Mutating a nanobody against a HEPN domain protein

The target, a HEPN domain-containing protein from Planctomycetota: MSLSDVQRRHIVEVRLANAEQMLVDASNMLDGGSLRSAANRCYYAVFYAASALAMRDNRTFHKHSGVISYFDAAYVKTGRLSKELGGIIRRAFDQRCETDYDDLVELRRDEVSETLQQARRFVAEVKSLLQTT

The starting nanobody, numbered sequentially along the chain: QVQLQESGGGSVQAGGSLRLSCVASGSDLRFEIMDWYRQAPGKQRELVAGITIRGTIAYGDFVKGRFTISRDNAKNTVYLQMDSLKPEDTAVYYCAAIRDVGFFDVDLYWGHGTQVTVSS

A model of the two together, with the target as the first chain:
């Protein structure tokens, strides 16, 4: 049985709210010096926001690369969202892959702080788009 | 395989209260979202309330503070406390559970429903 339009809208809202909560968690973890945890939350925030758009558009994917390609083609290349967001989601995916494969990857506070600012921008632009369309 | 079982429905006079429960059973019972929906005869199914695994809540506009959703993750149970019931709340109430699979797709499960009848 497929999702109803109401269920789909509810999931979109929940995924966006989860993205926002991940940003709050990331900020608290960064303040507490938990750099790997903060970076992890930033990556999830970006993917939750992108997946909210995919769910609104009734699109399903089996891999992160499918979501990234769709986001770029449907939103970045069309100008519906700024081109910088394409870089942010691709970087989030690359960094998640590196972190997953190498527990010894050293993270610097300034790098994680910048990642958080980029994740905040990503979520904010997606939220604005979902509210106006 | 997942099964959802609602309980707590019945008949009540306008202004009364009912408490619905929905228990999930089976395997892999970590649901990101548990919802209550209702459907009156001849009407479309509509969201009553939803609650995420983290406790974030959404209500349908018609609820206007009269209903309260809660969940007990240890018991895989979602509750709907319905107060100040009106005849227009008469419907079959359905439990739904949503498991989010890898950010890209969802598994959706429905209960069988429980009848709520509010007499004037």
């Amino acid at each position: 049985m497929s999702l109803s339009d109401v269920q789909r809208r509810h999931i979109v809202e929940v995924r966006l709210a989860n993205a926002e909560q991940m940003l709050v968690d990331a900020s608290n973890m960064l303040d507490g010096g938990s750099l790997r945890s903060a970076a992890n939350r930033c990556y999830y925030a970006v993917f939750y926001a992108a997946s909210a758009l995919a769910m609104r558009d009734n699109r399903t994917f089996h891999k992160h690369s499918g979501v990234i390609s769709y986001f770029d083609a449907a939103y970045v290349k069309t100008g519906r969202l700024s081109k910088e967001l394409g870089g942010i989601i691709r970087r989030a995916f690359d960094q998640r892959c590196e972190t997953d494969y190498d527990d010894l990857v050293e993270l610097r506070r300034d790098e994680v702080s910048e990642t958080l600012q980029q994740a905040r921008r990503f979520v904010a632009e997606v939220k604005s788009l979902l509210q106006t369309t | 395989q997942v099964q959802l079982q609602e309980s707590g429905g019945g008949s009540v006079q306008a202004g009364g209260s009912l408490r619905l429960s929905c228990v999930a059973s089976g395997s892999d019972l970590r649901f990101e979202i548990m919802d209550w929906y209702r459907q009156a005869p001849g009407k479309q199914r509509e969201l009553v309330a939803g609650i995420t695994i983290r406790g974030t809540i959404a209500y349908g506009d018609f609820v206007k503070g009269r209903f309260t959703i809660s969940r007990d993750n240890a018991k895989n149970t979602v509750y709907l406390q319905m107060d100040s019931l009106k005849p227009e709340d008469t419907a079959v109430y359905y439990c739904a559970a949503i498991r989010d699979v890898g950010f890209f797709d969802v598994d959706l499960y429905w209960g069988h429903g429980t009848q709520v009848t509010v007499s004037s």

The site spans the target's N-terminal helix, from Val6 to Ala17, the tail before it, and a region around Tyr48 and the loop at Thr60 to Lys63. The nanobody's Ile33 and Thr52 lie against the helix, while its CDR3 forms a salt bridge from Asp100 to target Arg15 and reaches the loop. Every structure and binding effect here is predicted by computation, and none is measured.

The first mutant changes phenylalanine 104 to histidine in CDR3, where the ring rests against target Phe61, His62, Lys63, His64 and Val67. By the model, it is less likely to bind. No reliable pose emerges; perhaps the smaller, more polar ring fills this space poorly.

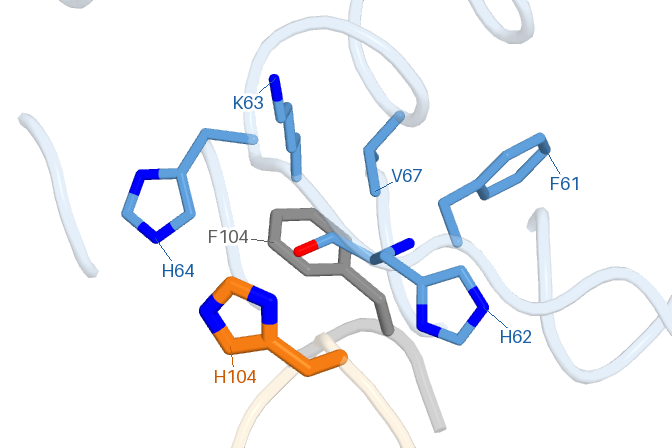
Phenylalanine 104 to histidine beside target Phe61 to His64 and Val67, with the old side chain gray, the new one orange and target residues blue. Here and below, any dashes link polar atoms that lie close in one sampled model; a bond that most other predictions lack is treated as absent in the text.

Next is glycine 50 to proline, at a CDR2 position that just grazes target His10. Predicted binding becomes much less likely, and the pose is uncertain. Proline restricts the backbone and removes its amide hydrogen, which may distort this strand.

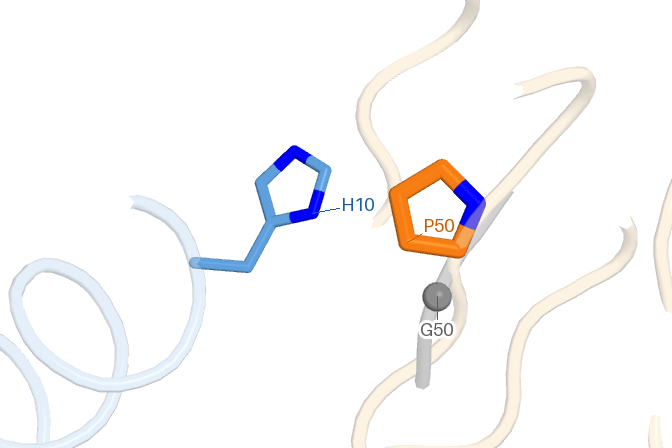
Glycine 50 to proline near target His10.

Isoleucine 98 to methionine alters a CDR3 residue lying against target Ile11. The model finds this mutant much less likely to bind and cannot place it reliably. A longer, unbranched side chain may fit badly so close to the helix.

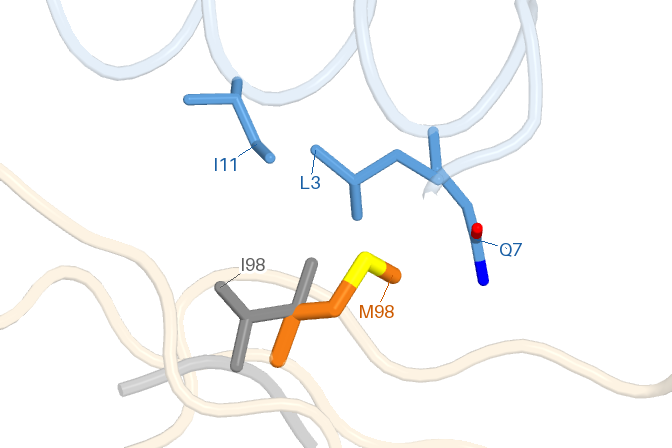
Isoleucine 98 to methionine near target Leu3, Gln7 and Ile11.

Leucine 108 to asparagine changes a CDR3 residue in faint contact with target Met1, Ser2, Leu3 and Gln7. Binding is predicted to be less likely. There is no dependable pose to inspect, but even light hydrophobic cover for Met1 and Leu3 may be useful.

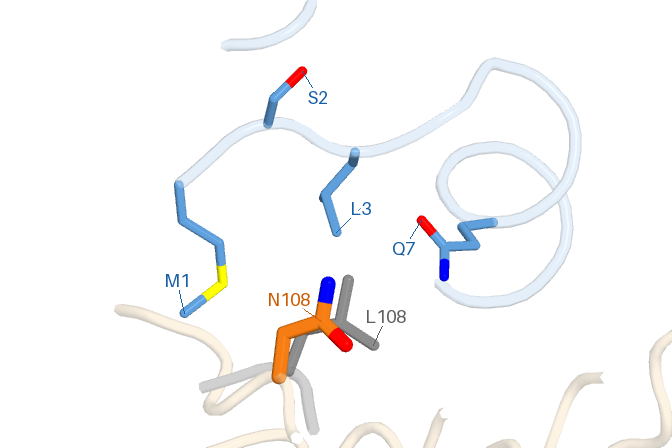
Leucine 108 to asparagine near target Met1, Ser2, Leu3 and Gln7.

Aspartate 35 to glutamate, in CDR1, comes with leucine 108 to phenylalanine. Asp35 has no consistent target contact, and Leu108 brushes the tail. The pair is much less likely to bind in the model and has no settled pose. Both side chains grow, so either could cause crowding.

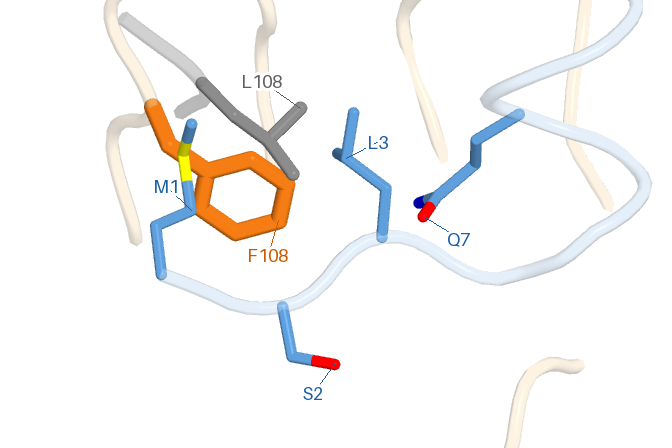
Leucine 108 to phenylalanine near target Met1, Ser2, Leu3 and Gln7.

Glycine 50 to arginine and leucine 108 to glutamine alter the light contacts with target His10 and the tail. The model rates binding much less likely and leaves the pose unresolved. Arginine may lack room, or glutamine may be too polar; the effects cannot be separated.

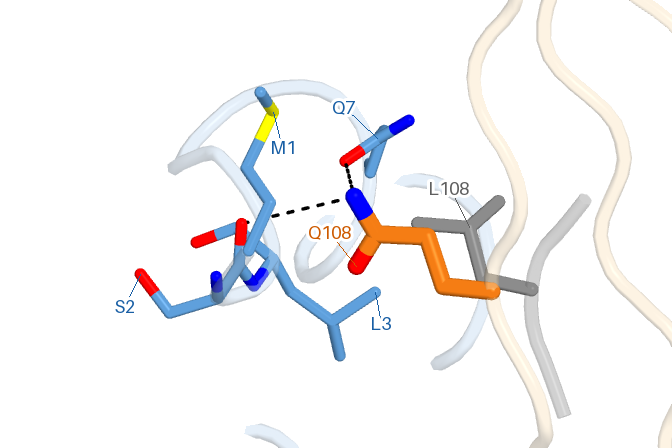
Leucine 108 to glutamine near target Met1, Ser2, Leu3 and Gln7.

Phenylalanine 103 to isoleucine replaces a CDR3 ring that lies on target Tyr44 and Tyr48, at a residue whose backbone hydrogen-bonds to Arg15. This mutant is less likely to bind, by the model. Its placement is unclear, though branching next to the backbone could hinder the loop's shape.

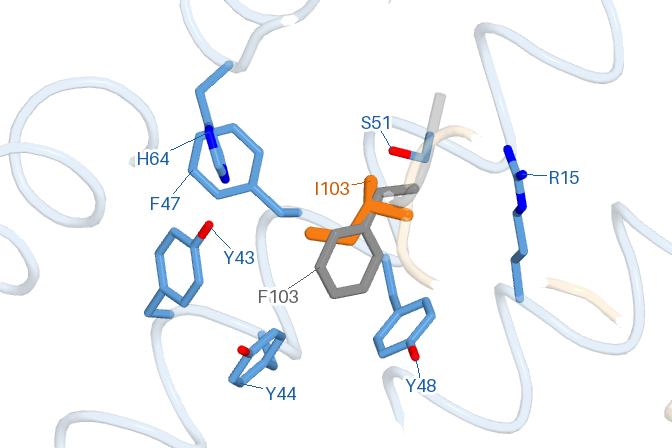
Phenylalanine 103 to isoleucine near target Arg15, Tyr44, Tyr48 and their neighbours.

Isoleucine 33 to lysine changes the CDR1 contact with target His10 and Ile11. The computed prospect of binding falls sharply, and no trustworthy pose remains. Burying a charge against Ile11 is probably costly.

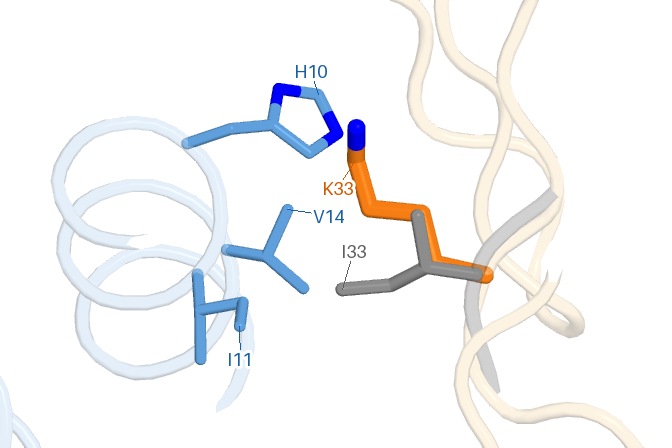
Isoleucine 33 to lysine, laid onto the earlier pose, near target His10, Ile11 and Val14.

Glycine 50 to alanine with leucine 108 to lysine revisits the positions skimming target His10 and the tail. Binding is modelled as less likely, again without a clear pose. Either the added methyl or the charge near Leu3 could be responsible.

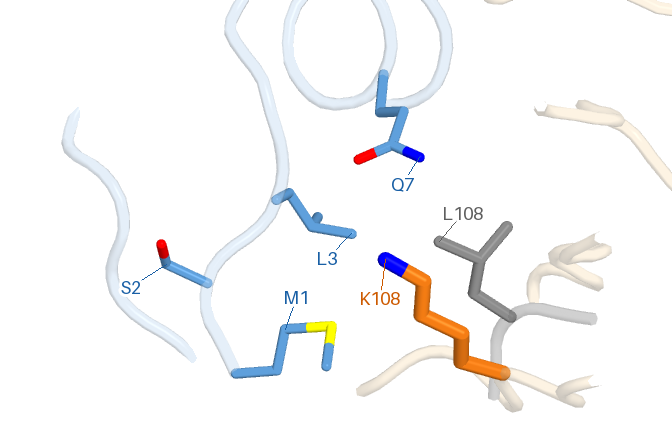
Leucine 108 to lysine near target Met1, Ser2, Leu3 and Gln7.

Phenylalanine 104 to arginine replaces the ring against target Phe61 to His64 and Val67. By the model this mutant is much more likely to bind, and it becomes the best design so far. Arg104 hydrogen-bonds to the backbone of target His62, and its own backbone bonds to Arg15. The nanobody's Phe103 leaves Tyr44 and Tyr48 for the patch that Phe104 held. The Gly102 backbone gains hydrogen bonds to target Arg15 and Ser51, and Thr56 gains one to Glu13. Arginine's reach, which histidine lacks, may let CDR3 settle into this better anchored arrangement.

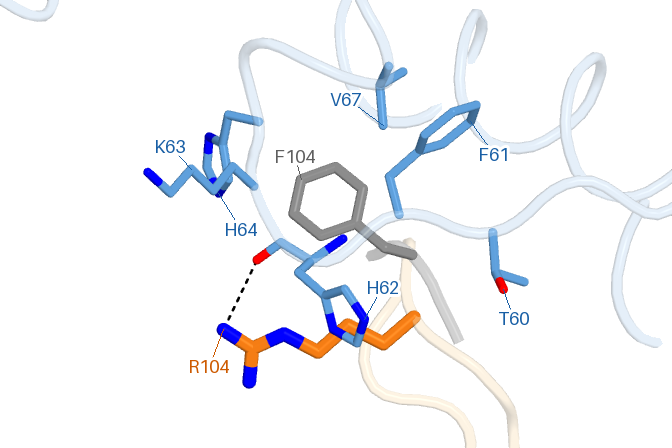
Phenylalanine 104 to arginine beside target Thr60 to His64 and Val67.

With Arg104 carried forward, isoleucine 33 to asparagine is paired with alanine 58 to tyrosine in CDR2. Ile33 sits on target His10 and Ile11, while Ala58 scarcely reaches Val6 and His10. The prediction makes binding much less likely and offers no firm pose. Losing hydrophobic contact at 33 would fit the lysine result, but the bulky tyrosine may also contribute.

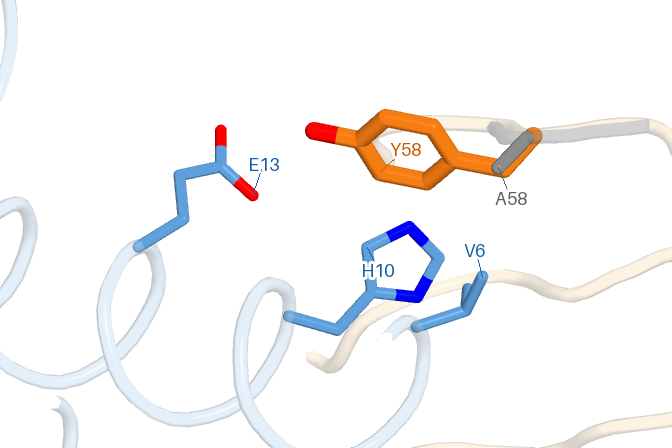
Alanine 58 to tyrosine, laid onto the earlier pose, near target Val6, His10 and Glu13.

Phenylalanine 103 to glycine removes a ring that now touches target Phe47, Phe61 to His64 and Val67, at a residue whose backbone pairs with Phe61. The mutant is more likely to bind in the model and is the new best design so far. Gly103 takes over the backbone hydrogen bonds to target Arg15 and Ser51 from Gly102. Arg104 moves against Phe47 and His62 and assumes the pairing with Phe61, while the nanobody's Arg54 loses a hydrogen bond to target Asn18. Glycine probably gives the loop freedom to seat arginine here, which the branched isoleucine, tried only beside Phe104, would not offer.

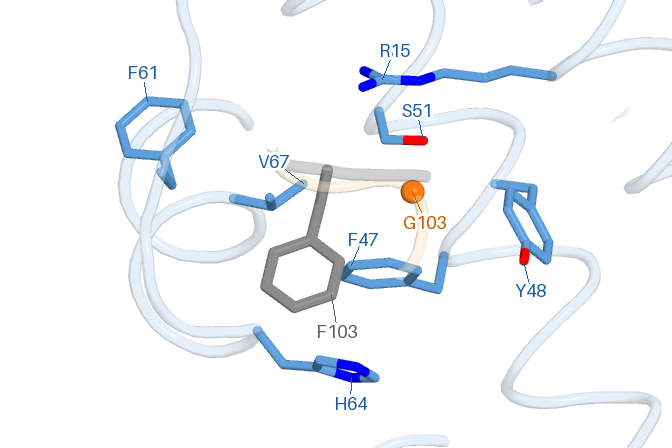
Phenylalanine 103 to glycine near target Arg15, Phe47, Ser51, Phe61 and their neighbours.

On the design with Gly103 and Arg104 come glycine 50 to histidine and arginine 54 to valine, both in CDR2. Gly50 grazes target His10, and Arg54 leans on Ala17. Together they make predicted binding much less likely. His50 touches and hydrogen-bonds to His10, but Val54 finds no lasting partner, and the nanobody's Thr52 loses His10 and Val14. The histidine may prop CDR2 off the helix, or valine may be too short.

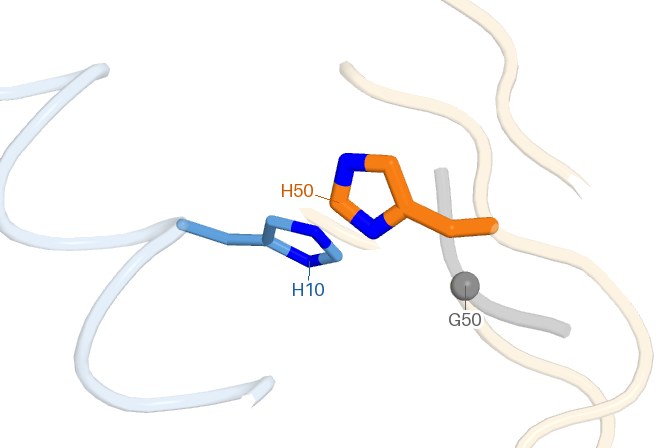
Glycine 50 to histidine near target His10.

Threonine 56 to arginine changes a CDR2 residue now only lightly touching target His10 and Glu13. The model judges the mutant much less likely to bind. Yet Arg56 forms a salt bridge with Glu13, and Arg54 regains its hydrogen bond to target Asn18. These contacts do not explain the drop.

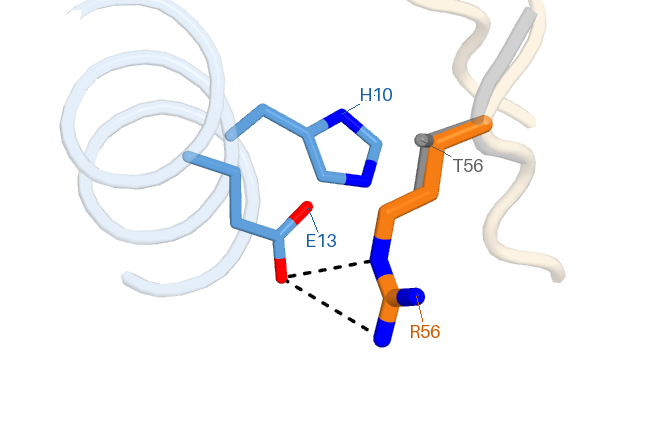
Threonine 56 to arginine near target His10 and Glu13.

Arginine 54 to leucine accompanies isoleucine 98 to valine. Arg54 touches target Ala17, and Ile98 now touches Gln7 and Ile11. Binding is more likely by the model, so both mutations join the best design so far. Leu54 spreads over Glu13, Val14 and Ala17, and Val98 adds Leu3 to its contacts. The nanobody's Ile33, Ile53 and Thr56 gain packing against Gln7, Val14 and Glu13, respectively. Leucine may reach surface that valine missed at 54, and a smaller residue at 98 may let the helix sit closer, consistent with the methionine result. Neither mutation can be credited alone.

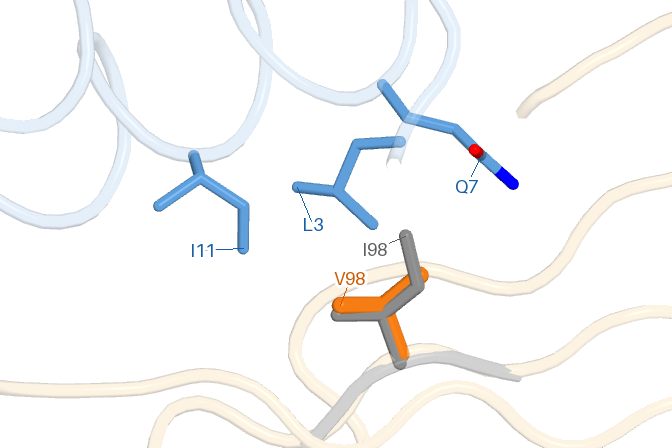
Isoleucine 98 to valine near target Leu3, Gln7 and Ile11.

Glycine 103 to phenylalanine restores the ring at the residue whose backbone bonds to target Arg15 and Ser51. Modelled binding becomes less likely. Phe103 reoccupies the patch around Phe47 and Phe61, and the backbone bonds return to Gly102. Arg104 loses Phe47, Val98 loses Gln7, and Asp100 trades packing on Arg15 for Ile11. This supports the idea that the ring competes with Arg104 for space.

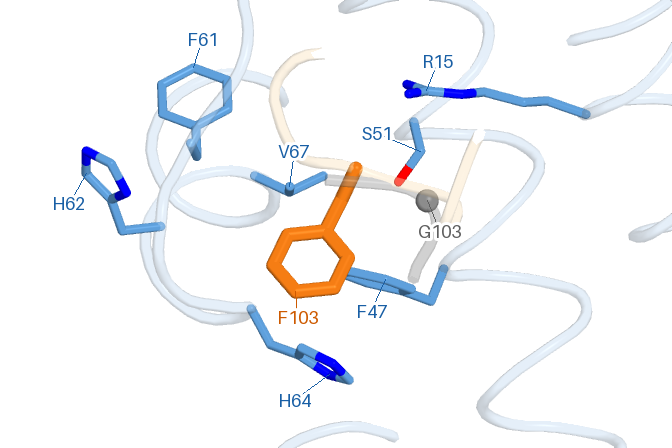
Glycine 103 to phenylalanine near target Arg15, Phe47, Ser51, Phe61 and their neighbours.

Threonine 52 to asparagine is combined with valine 106 to phenylalanine in CDR3. Thr52 rests on target His10 and Val14, and Val106 on Leu3. The mutant is about as likely to bind, by the model, and neither mutation is kept. Asn52 adds hydrogen bonds to Glu13 and the His10 backbone, and Phe106 extends to Ser2 and Thr60. However, the nanobody's Tyr37 and Val98 lose packing on Gln7, and Leu108 loses Leu3, so gains and losses may cancel.

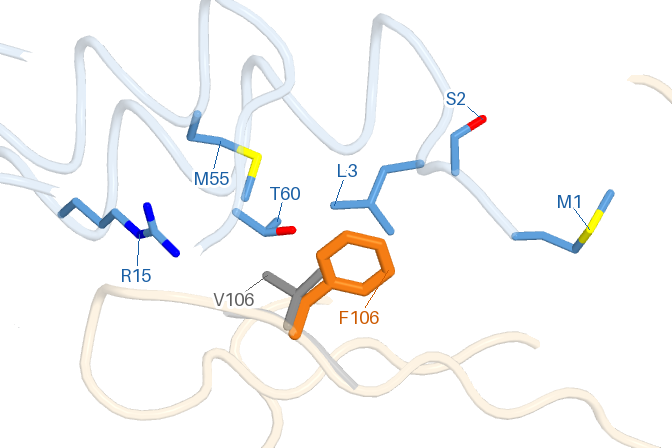
Valine 106 to phenylalanine near target Ser2, Leu3, Thr60 and their neighbours.

The best design overall carries Leu54, Val98, Gly103 and Arg104. It has a confidently predicted interface and, by the model, is much more likely to bind than the starting nanobody.

Its sequence: QVQLQESGGGSVQAGGSLRLSCVASGSDLRFEIMDWYRQAPGKQRELVAGITILGTIAYGDFVKGRFTISRDNAKNTVYLQMDSLKPEDTAVYYCAAVRDVGGRDVDLYWGHGTQVTVSS

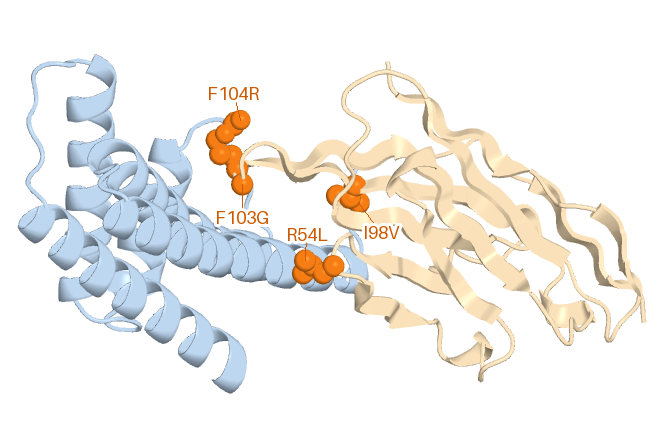
The final complex, with the target pale blue, the nanobody pale orange and the side chains that differ from the start as orange spheres.

Against this target, the predictions favor compact, largely hydrophobic side chains along the N-terminal helix and tail. The nanobody's Ile33 and Val98 cover target Ile11, Thr52 and Leu54 cover Val14, and Val106 and Leu108 cover Leu3. The support for Leu54 and Val98 applies to them as a pair. Around Arg15 and the target loop, the predictions favor polar anchoring by a flexible CDR3: Asp100 pairs with Arg15, the Gly103 backbone bonds to Arg15 and Ser51, and Arg104 lies against Phe47 while bonding to the backbone of Phe61 and His62.

They disfavor lysine at 33, methionine at 98, arginine at 56 and a ring at 103 beside Arg104. Every mutant replacing Gly50 or Leu108 also fares worse, although most carry a second mutation. Added contacts, even a salt bridge, do not by themselves improve predicted binding.